A phenylalanine on one helix of pseudo histidine-containing phosphotransfer protein 2, a target from flowering plants, marked the site for this 90-residue minibinder. The site also held leucines and a valine, along with serines, glutamines and charged residues. Every structure and change in binding described here was predicted by computation, and none was measured.

Target sequence: MEYSNLRRQIIFMKKNLFDQGYLDEQFNQLEELQDESSPNFVEEVAALFFKDSSRLLTNIEQAIDKYPQDFYRLDSLVQQLKGSGSSIGALRMKNECSVFKVNCNDRNLEGCRRSLQKMKREHATLKQKLESYFQLLRQVGPRDYAVSSRK

Starting binder: GLREAQDALRKRAEDFHKLVDPEEFPDIFDMLNKVLDKIEKVDKAITELENDDGLGDEEYEDIARKLAMIVEILPFAVRVLKDEHARAQQ

The binder faced the target's Phe41 and its surroundings with its second and third helices. Each trial altered the working design, meaning the best variant so far, and was judged against it.

The first trial combined Ile73Leu and Leu81Lys in the binder's third helix. Ile73 had rested against the target's Leu30 and Phe41, and Leu81 against its Leu48. Predicted affinity was much lower. Leu73 kept both partners and added the target's Val45, while Lys81 made no lasting contact. Either the altered branching at 73 or the charge at 81 could have been responsible.

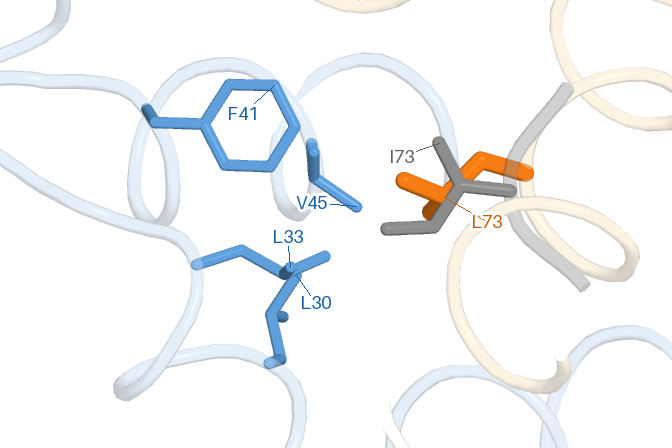
Ile73Leu near the target's Leu30, Phe41 and Val45, with the old side chain gray, the new one orange and target residues blue. Only one of the repeated predictions is pictured each time, with dashes for its possible hydrogen bonds; the text counts only contacts that most of the models share.

The second trial paired Glu72Gln with Ile73Thr. Glu72 had hydrogen-bonded to the target's Ser87, next to the nonpolar contacts of Ile73. The pair was computed to be unfavorable. Gln72 bonded to the target's Gln26 and made a backbone hydrogen bond with its Ser87, but Thr73 only grazed the target's Leu30 and Val45. A smaller, more polar side chain probably covered this patch less well, although its effect was not isolated.

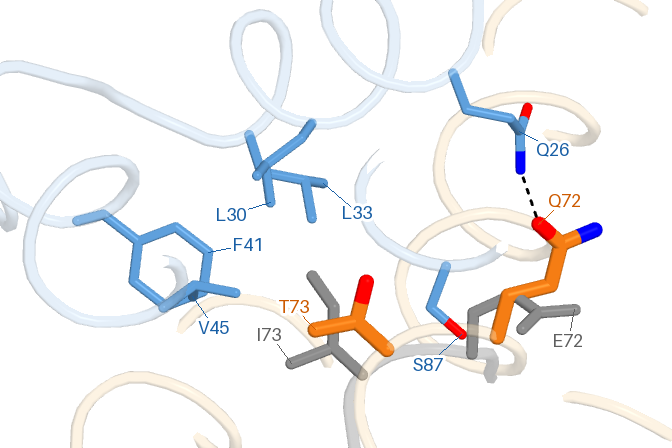
Ile73Thr and Glu72Gln with the target's Gln26, Leu30, Val45 and Ser87.

Arg65Met and Glu84Gln came next, toward opposite ends of the third helix. Arg65 had touched the target's Gln29, and Glu84 had formed a salt bridge with its Lys51. Predicted binding was essentially unchanged. Met65 lay against the target's Gln29 and Glu32. Gln84 scarcely reached the target's Lys51, which paired with the binder's Asp27 instead, perhaps offsetting the loss. The starting binder remained the working design.

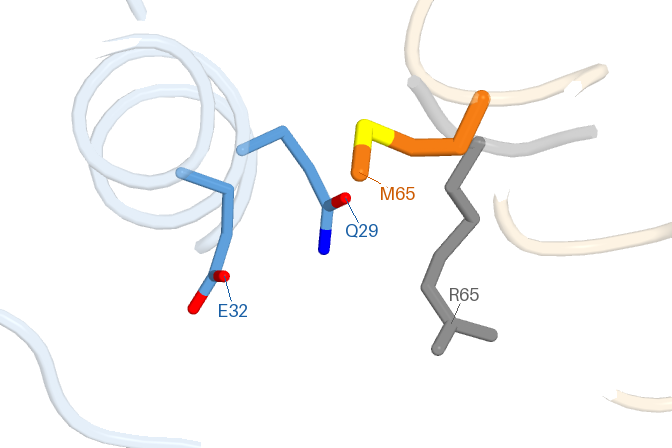
Arg65Met beside the target's Gln29 and Glu32.

Lys34Tyr and Lys38Met replaced two lysines of the second helix, both in contact with the target's Phe41. Lys34 had paired with the target's Glu44, while Lys38 had paired with its Asp35 and hydrogen-bonded to its Ser38 and Leu33 backbone. The trial was predicted to be strongly deleterious. Tyr34 took over the backbone bond, but Met38 had no stable partner. Losing both salt bridges to this acidic stretch was a plausible cause.

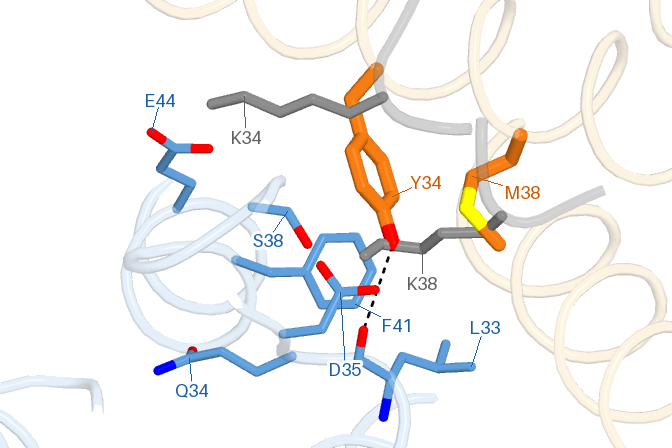
Lys34Tyr and Lys38Met among the target's Leu33, Asp35, Ser38, Phe41 and Glu44.

Leu81Tyr put an aromatic ring in place of the leucine that touched the target's Leu48. Predicted binding was improved, and the substitution entered the working design. Tyr81 itself had no persistent target contact in this model, although the binder's Met31 now reached the target's Leu48, and the binder's Val80 reached the target's Lys51. The benefit may have been indirect, but the contacts did not explain it, since the same gains had appeared in unfavorable trials.

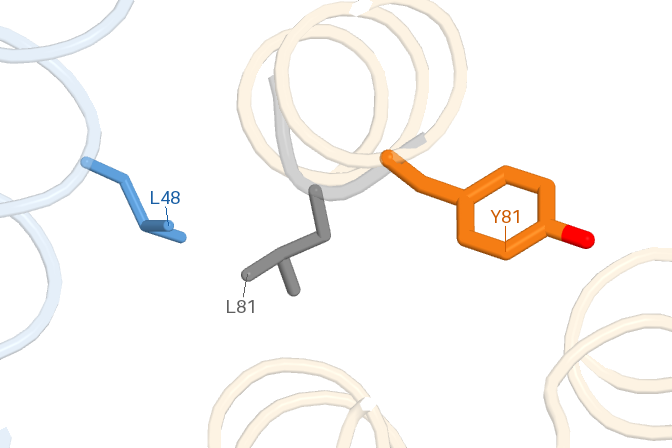
Leu81Tyr and the target's Leu48.

Ile70Lys introduced a charge where the third helix leaned on the target's Leu33. This was computed to be highly unfavorable. Lys70 still touched that leucine but gained no charged partner. Elsewhere, the binder's Glu72 lost its bond to the target's Ser87, and the binder's Asp30 approached the like-charged Glu44 of the target. In this pose, the lysine may have shed water without compensation.

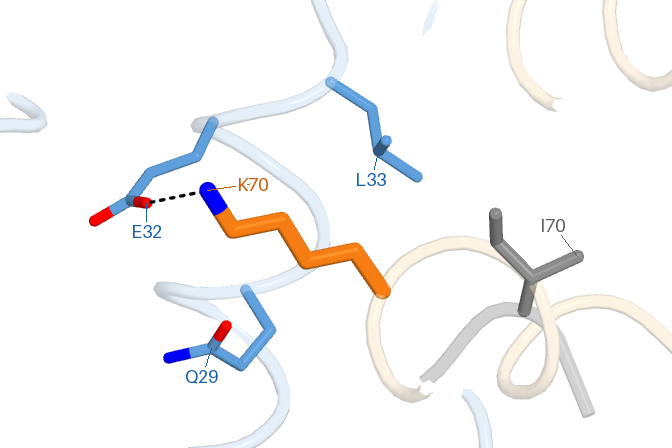
Ile70Lys near the target's Gln29, Glu32 and Leu33, with the old binder laid onto the new pose.

Arg79Tyr replaced a third-helix arginine that had formed a salt bridge with the target's Asp52 and a hydrogen bond with its Ser84, while lying near its Arg55. The substitution was predicted to be neutral and was not kept. Tyr79 stayed against the target's Asp52. Lost attraction and relieved repulsion may have roughly cancelled.

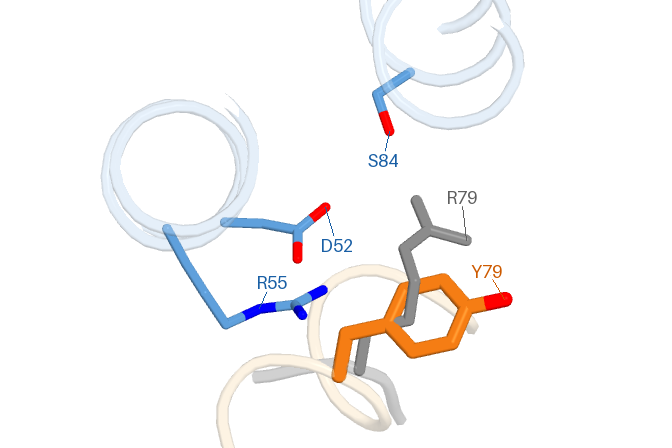
Arg79Tyr with the target's Asp52, Arg55 and Ser84.

The next trial joined Ile70Trp to Phe76Glu. Ile70 had contacted the target's Leu33, and Phe76, midway along the third helix, had nestled among its Val45, Leu48, Phe49, Ser84 and Ser87. Predicted affinity was far lower, and the binder could not be placed reliably. A carboxylate would likely suit that largely nonpolar pocket poorly, though the bulky tryptophan might also have interfered.

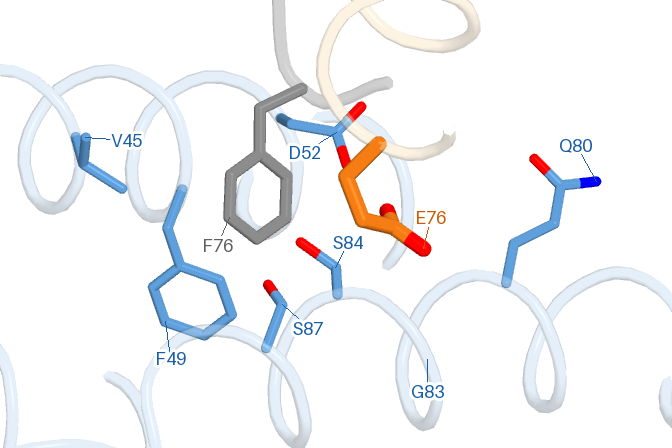
Phe76Glu with the target's Val45, Phe49, Asp52, Ser84 and Ser87.

Lys66Leu was tested with Ile73Ser. In the third helix, Lys66 had touched the target's Leu33, and Ile73 its Leu30, Phe41 and Val45. The combination was predicted to be severely damaging. The binder shifted, bringing Leu66 onto the target's Gln26, Gln29, Leu30 and Leu33, and Ser73 over to its Ser84. As with threonine, a small polar residue at 73 may have been unable to hold the nonpolar patch, though Leu66 could also have driven the shift.

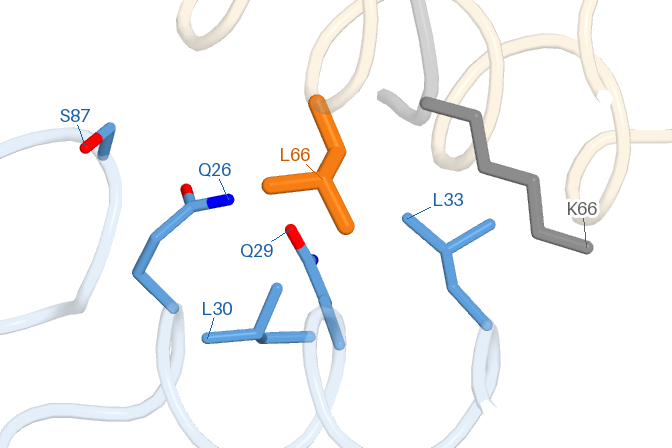
Lys66Leu near the target's Gln26, Gln29, Leu30 and Leu33, with the old binder laid onto the new pose.

Lys38Gln changed only the lysine that linked the target's Asp35, Ser38 and Leu33 backbone. Predicted binding was reduced. Gln38 preserved both hydrogen bonds and still lay against the target's Leu33 and Phe41, but the salt bridge was gone. This suggested that the positive charge mattered in its own right.

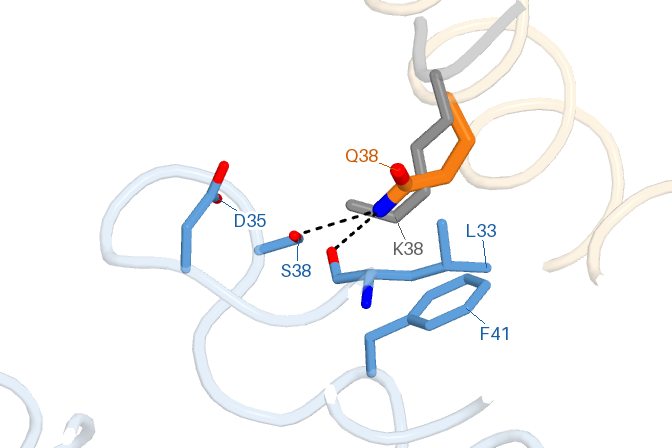
Lys38Gln among the target's Leu33, Asp35, Ser38 and Phe41.

Arg65Gly and Glu72Ile followed. In the working design, Arg65 had only brushed the target's Gln29, and Glu72 had hydrogen-bonded to its Ser87. Predicted affinity was lower. Gly65 had no regular partner, and Ile72 touched the target's Ser86 and Ser87 without a hydrogen bond. That missing bond, or glycine's tendency to loosen a helix, could have accounted for the decline.

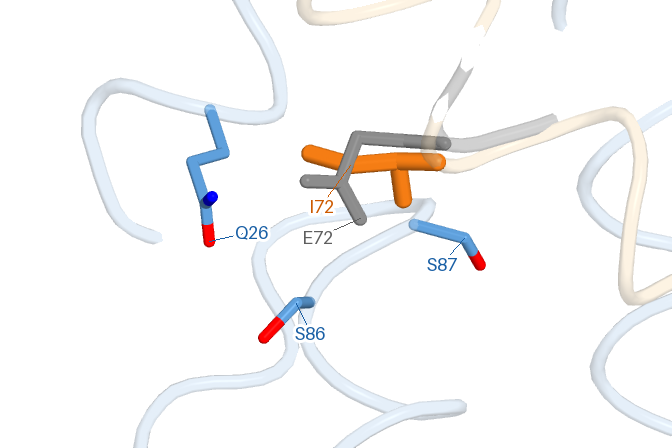
Glu72Ile beside the target's Gln26, Ser86 and Ser87.

Another trial combined Ile70Lys with Pro75Ala. Ile70 had lain on the target's Leu33, while Pro75, within the third helix, had no consistent target contact. The pair was predicted to be beneficial, and both joined Tyr81 in the working design. Lys70 kept the leucine contact and now formed a salt bridge with the target's Glu32 and a hydrogen bond with its Gln29. Ala75 stayed off the target.

Ile70Lys alone had been strongly unfavorable in the same background, so Pro75Ala made the difference. Proline lacks the amide hydrogen needed for regular helical bonding, and replacing it may have let the helix bring the lysine to its partners. Whether alanine would have helped without the lysine was not tested.

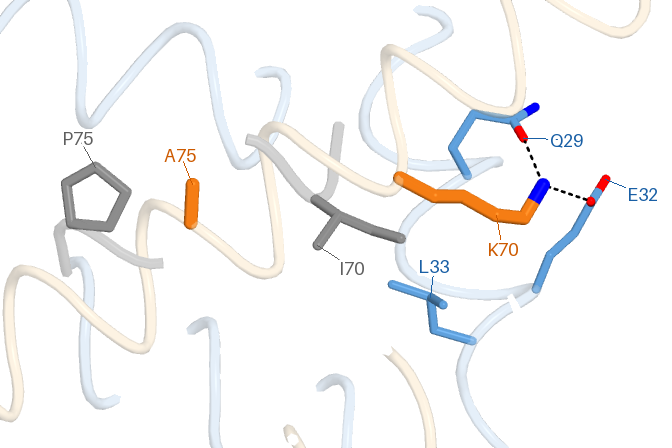
Ile70Lys and Pro75Ala with the target's Gln29, Glu32 and Leu33, the old binder laid onto the new pose.

Lys38Tyr and Phe76Gln altered both contact helices. Lys38 had paired with the target's Asp35, and Phe76 had occupied the pocket lined by its Val45, Leu48, Phe49 and Ile88. Predicted binding was greatly reduced, and no dependable arrangement of the complex emerged. Removing a salt bridge and a nonpolar anchor together was the likely cause, though their shares could not be separated.

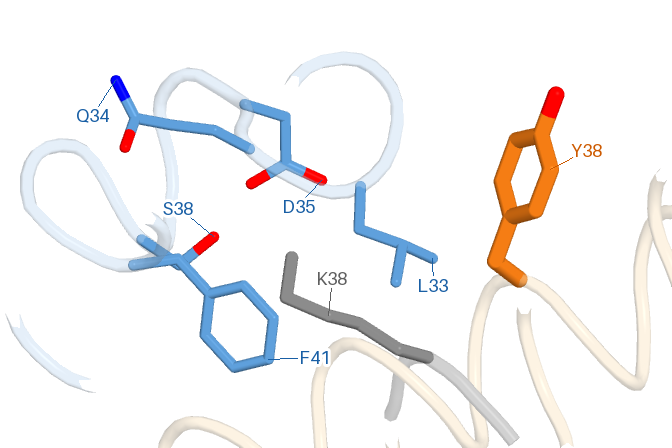
Lys38Tyr near the target's Leu33, Asp35, Ser38 and Phe41, with the variant laid onto the earlier design's pose.

Lys38Arg changed the same lysine, this time alongside Tyr60His at a third-helix position with no sustained target contact. The pair was predicted to be tolerated, with no clear gain, and was not carried forward. Arg38 retained the salt bridge to the target's Asp35 and the bond to its Leu33 backbone, but not the bond to its Ser38. This fitted the idea that charge mattered more here than the exact set of hydrogen bonds.

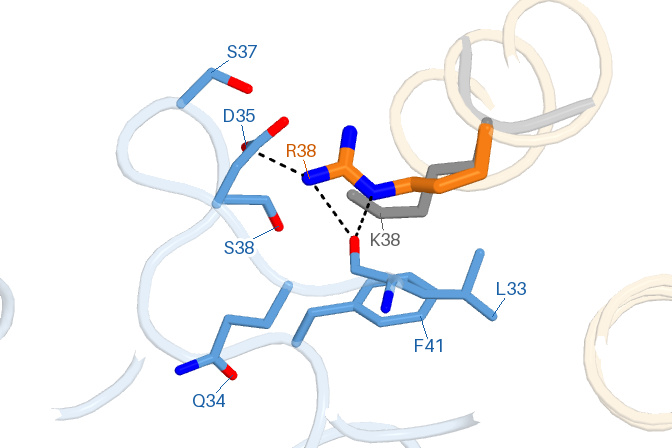
Lys38Arg among the target's Leu33, Asp35, Ser38 and Phe41.

Lys34Arg was combined with Ile73Trp. Lys34 had touched the target's Ser38 and paired with its Glu44, while Ile73 by then sat among its Gln26, Gln29, Leu30 and Leu33. The trial was computed to be very unfavorable and left the binder's placement uncertain. Since arginine preserved the charge, crowding by tryptophan seemed the likelier cause, but neither substitution was tested alone.

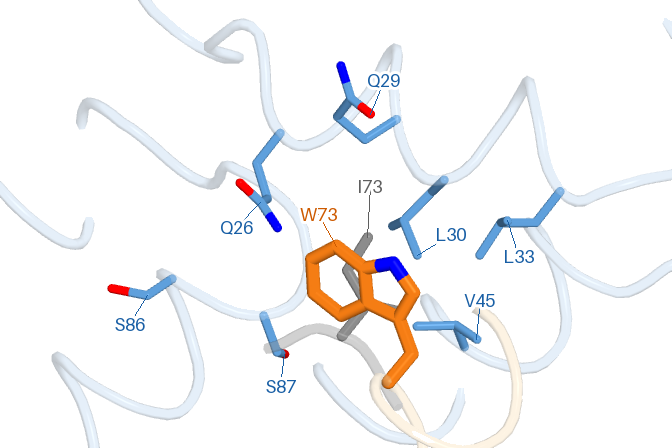
Ile73Trp with the target's Gln26, Gln29, Leu30 and Leu33.

Leu74Met and Tyr81Met replaced third-helix residues that, in the working design, touched the target's Leu33 and Leu48, respectively. Predicted binding was about unchanged, and neither was adopted. Each methionine kept its predecessor's partner, suggesting that a flexible nonpolar chain could serve at both positions.

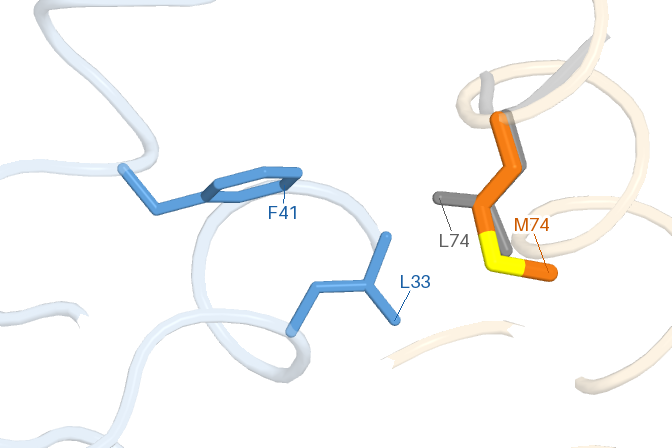
Leu74Met beside the target's Leu33 and Phe41.

The best design overall carried Ile70Lys, Pro75Ala and Leu81Tyr. Its interface was modelled with confidence, and its predicted affinity was much higher than that of the starting binder.

Final binder: GLREAQDALRKRAEDFHKLVDPEEFPDIFDMLNKVLDKIEKVDKAITELENDDGLGDEEYEDIARKLAMKVEILAFAVRVYKDEHARAQQ

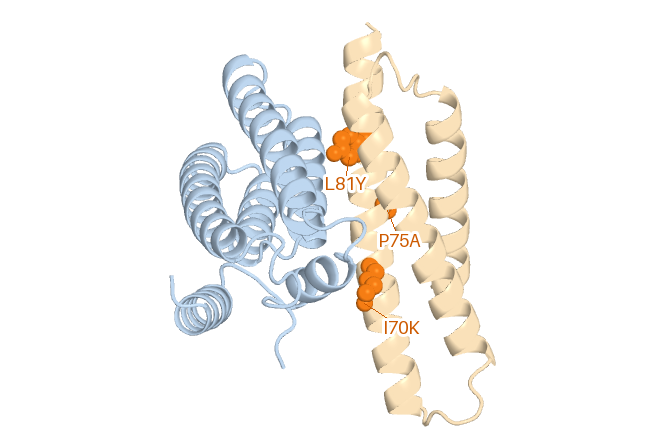
The whole final complex, with the target pale blue, the binder pale orange and side chains that differ from the start as orange spheres.

The predictions favored a nonpolar center, with the binder's Phe76 in the pocket around the target's Val45, Leu48 and Phe49, and the binder's Ile73 against the target's Leu30 and Leu33. Every replacement of either fared worse, though always alongside another substitution. The binder's Met31, Val35 and Lys38 covered the target's Phe41. Around this center, the models favored positive charges facing the target's acids: lysine or arginine at binder position 38 for Asp35, lysine at 34 for Glu44, and lysine at 70 for Glu32, provided alanine replaced the binder's Pro75. Tyrosine was preferred to leucine at binder position 81, while methionine was tolerated at 65, 74 and 81, tyrosine at 79 and glutamine at 84.

The predictions argued against an uncharged residue at binder position 38 and against Lys70 with Pro75 still in place. Less directly, the paired trials disfavored polar residues at 76, small polar or very bulky ones at 73, and glycine at 65 together with a nonpolar residue at 72.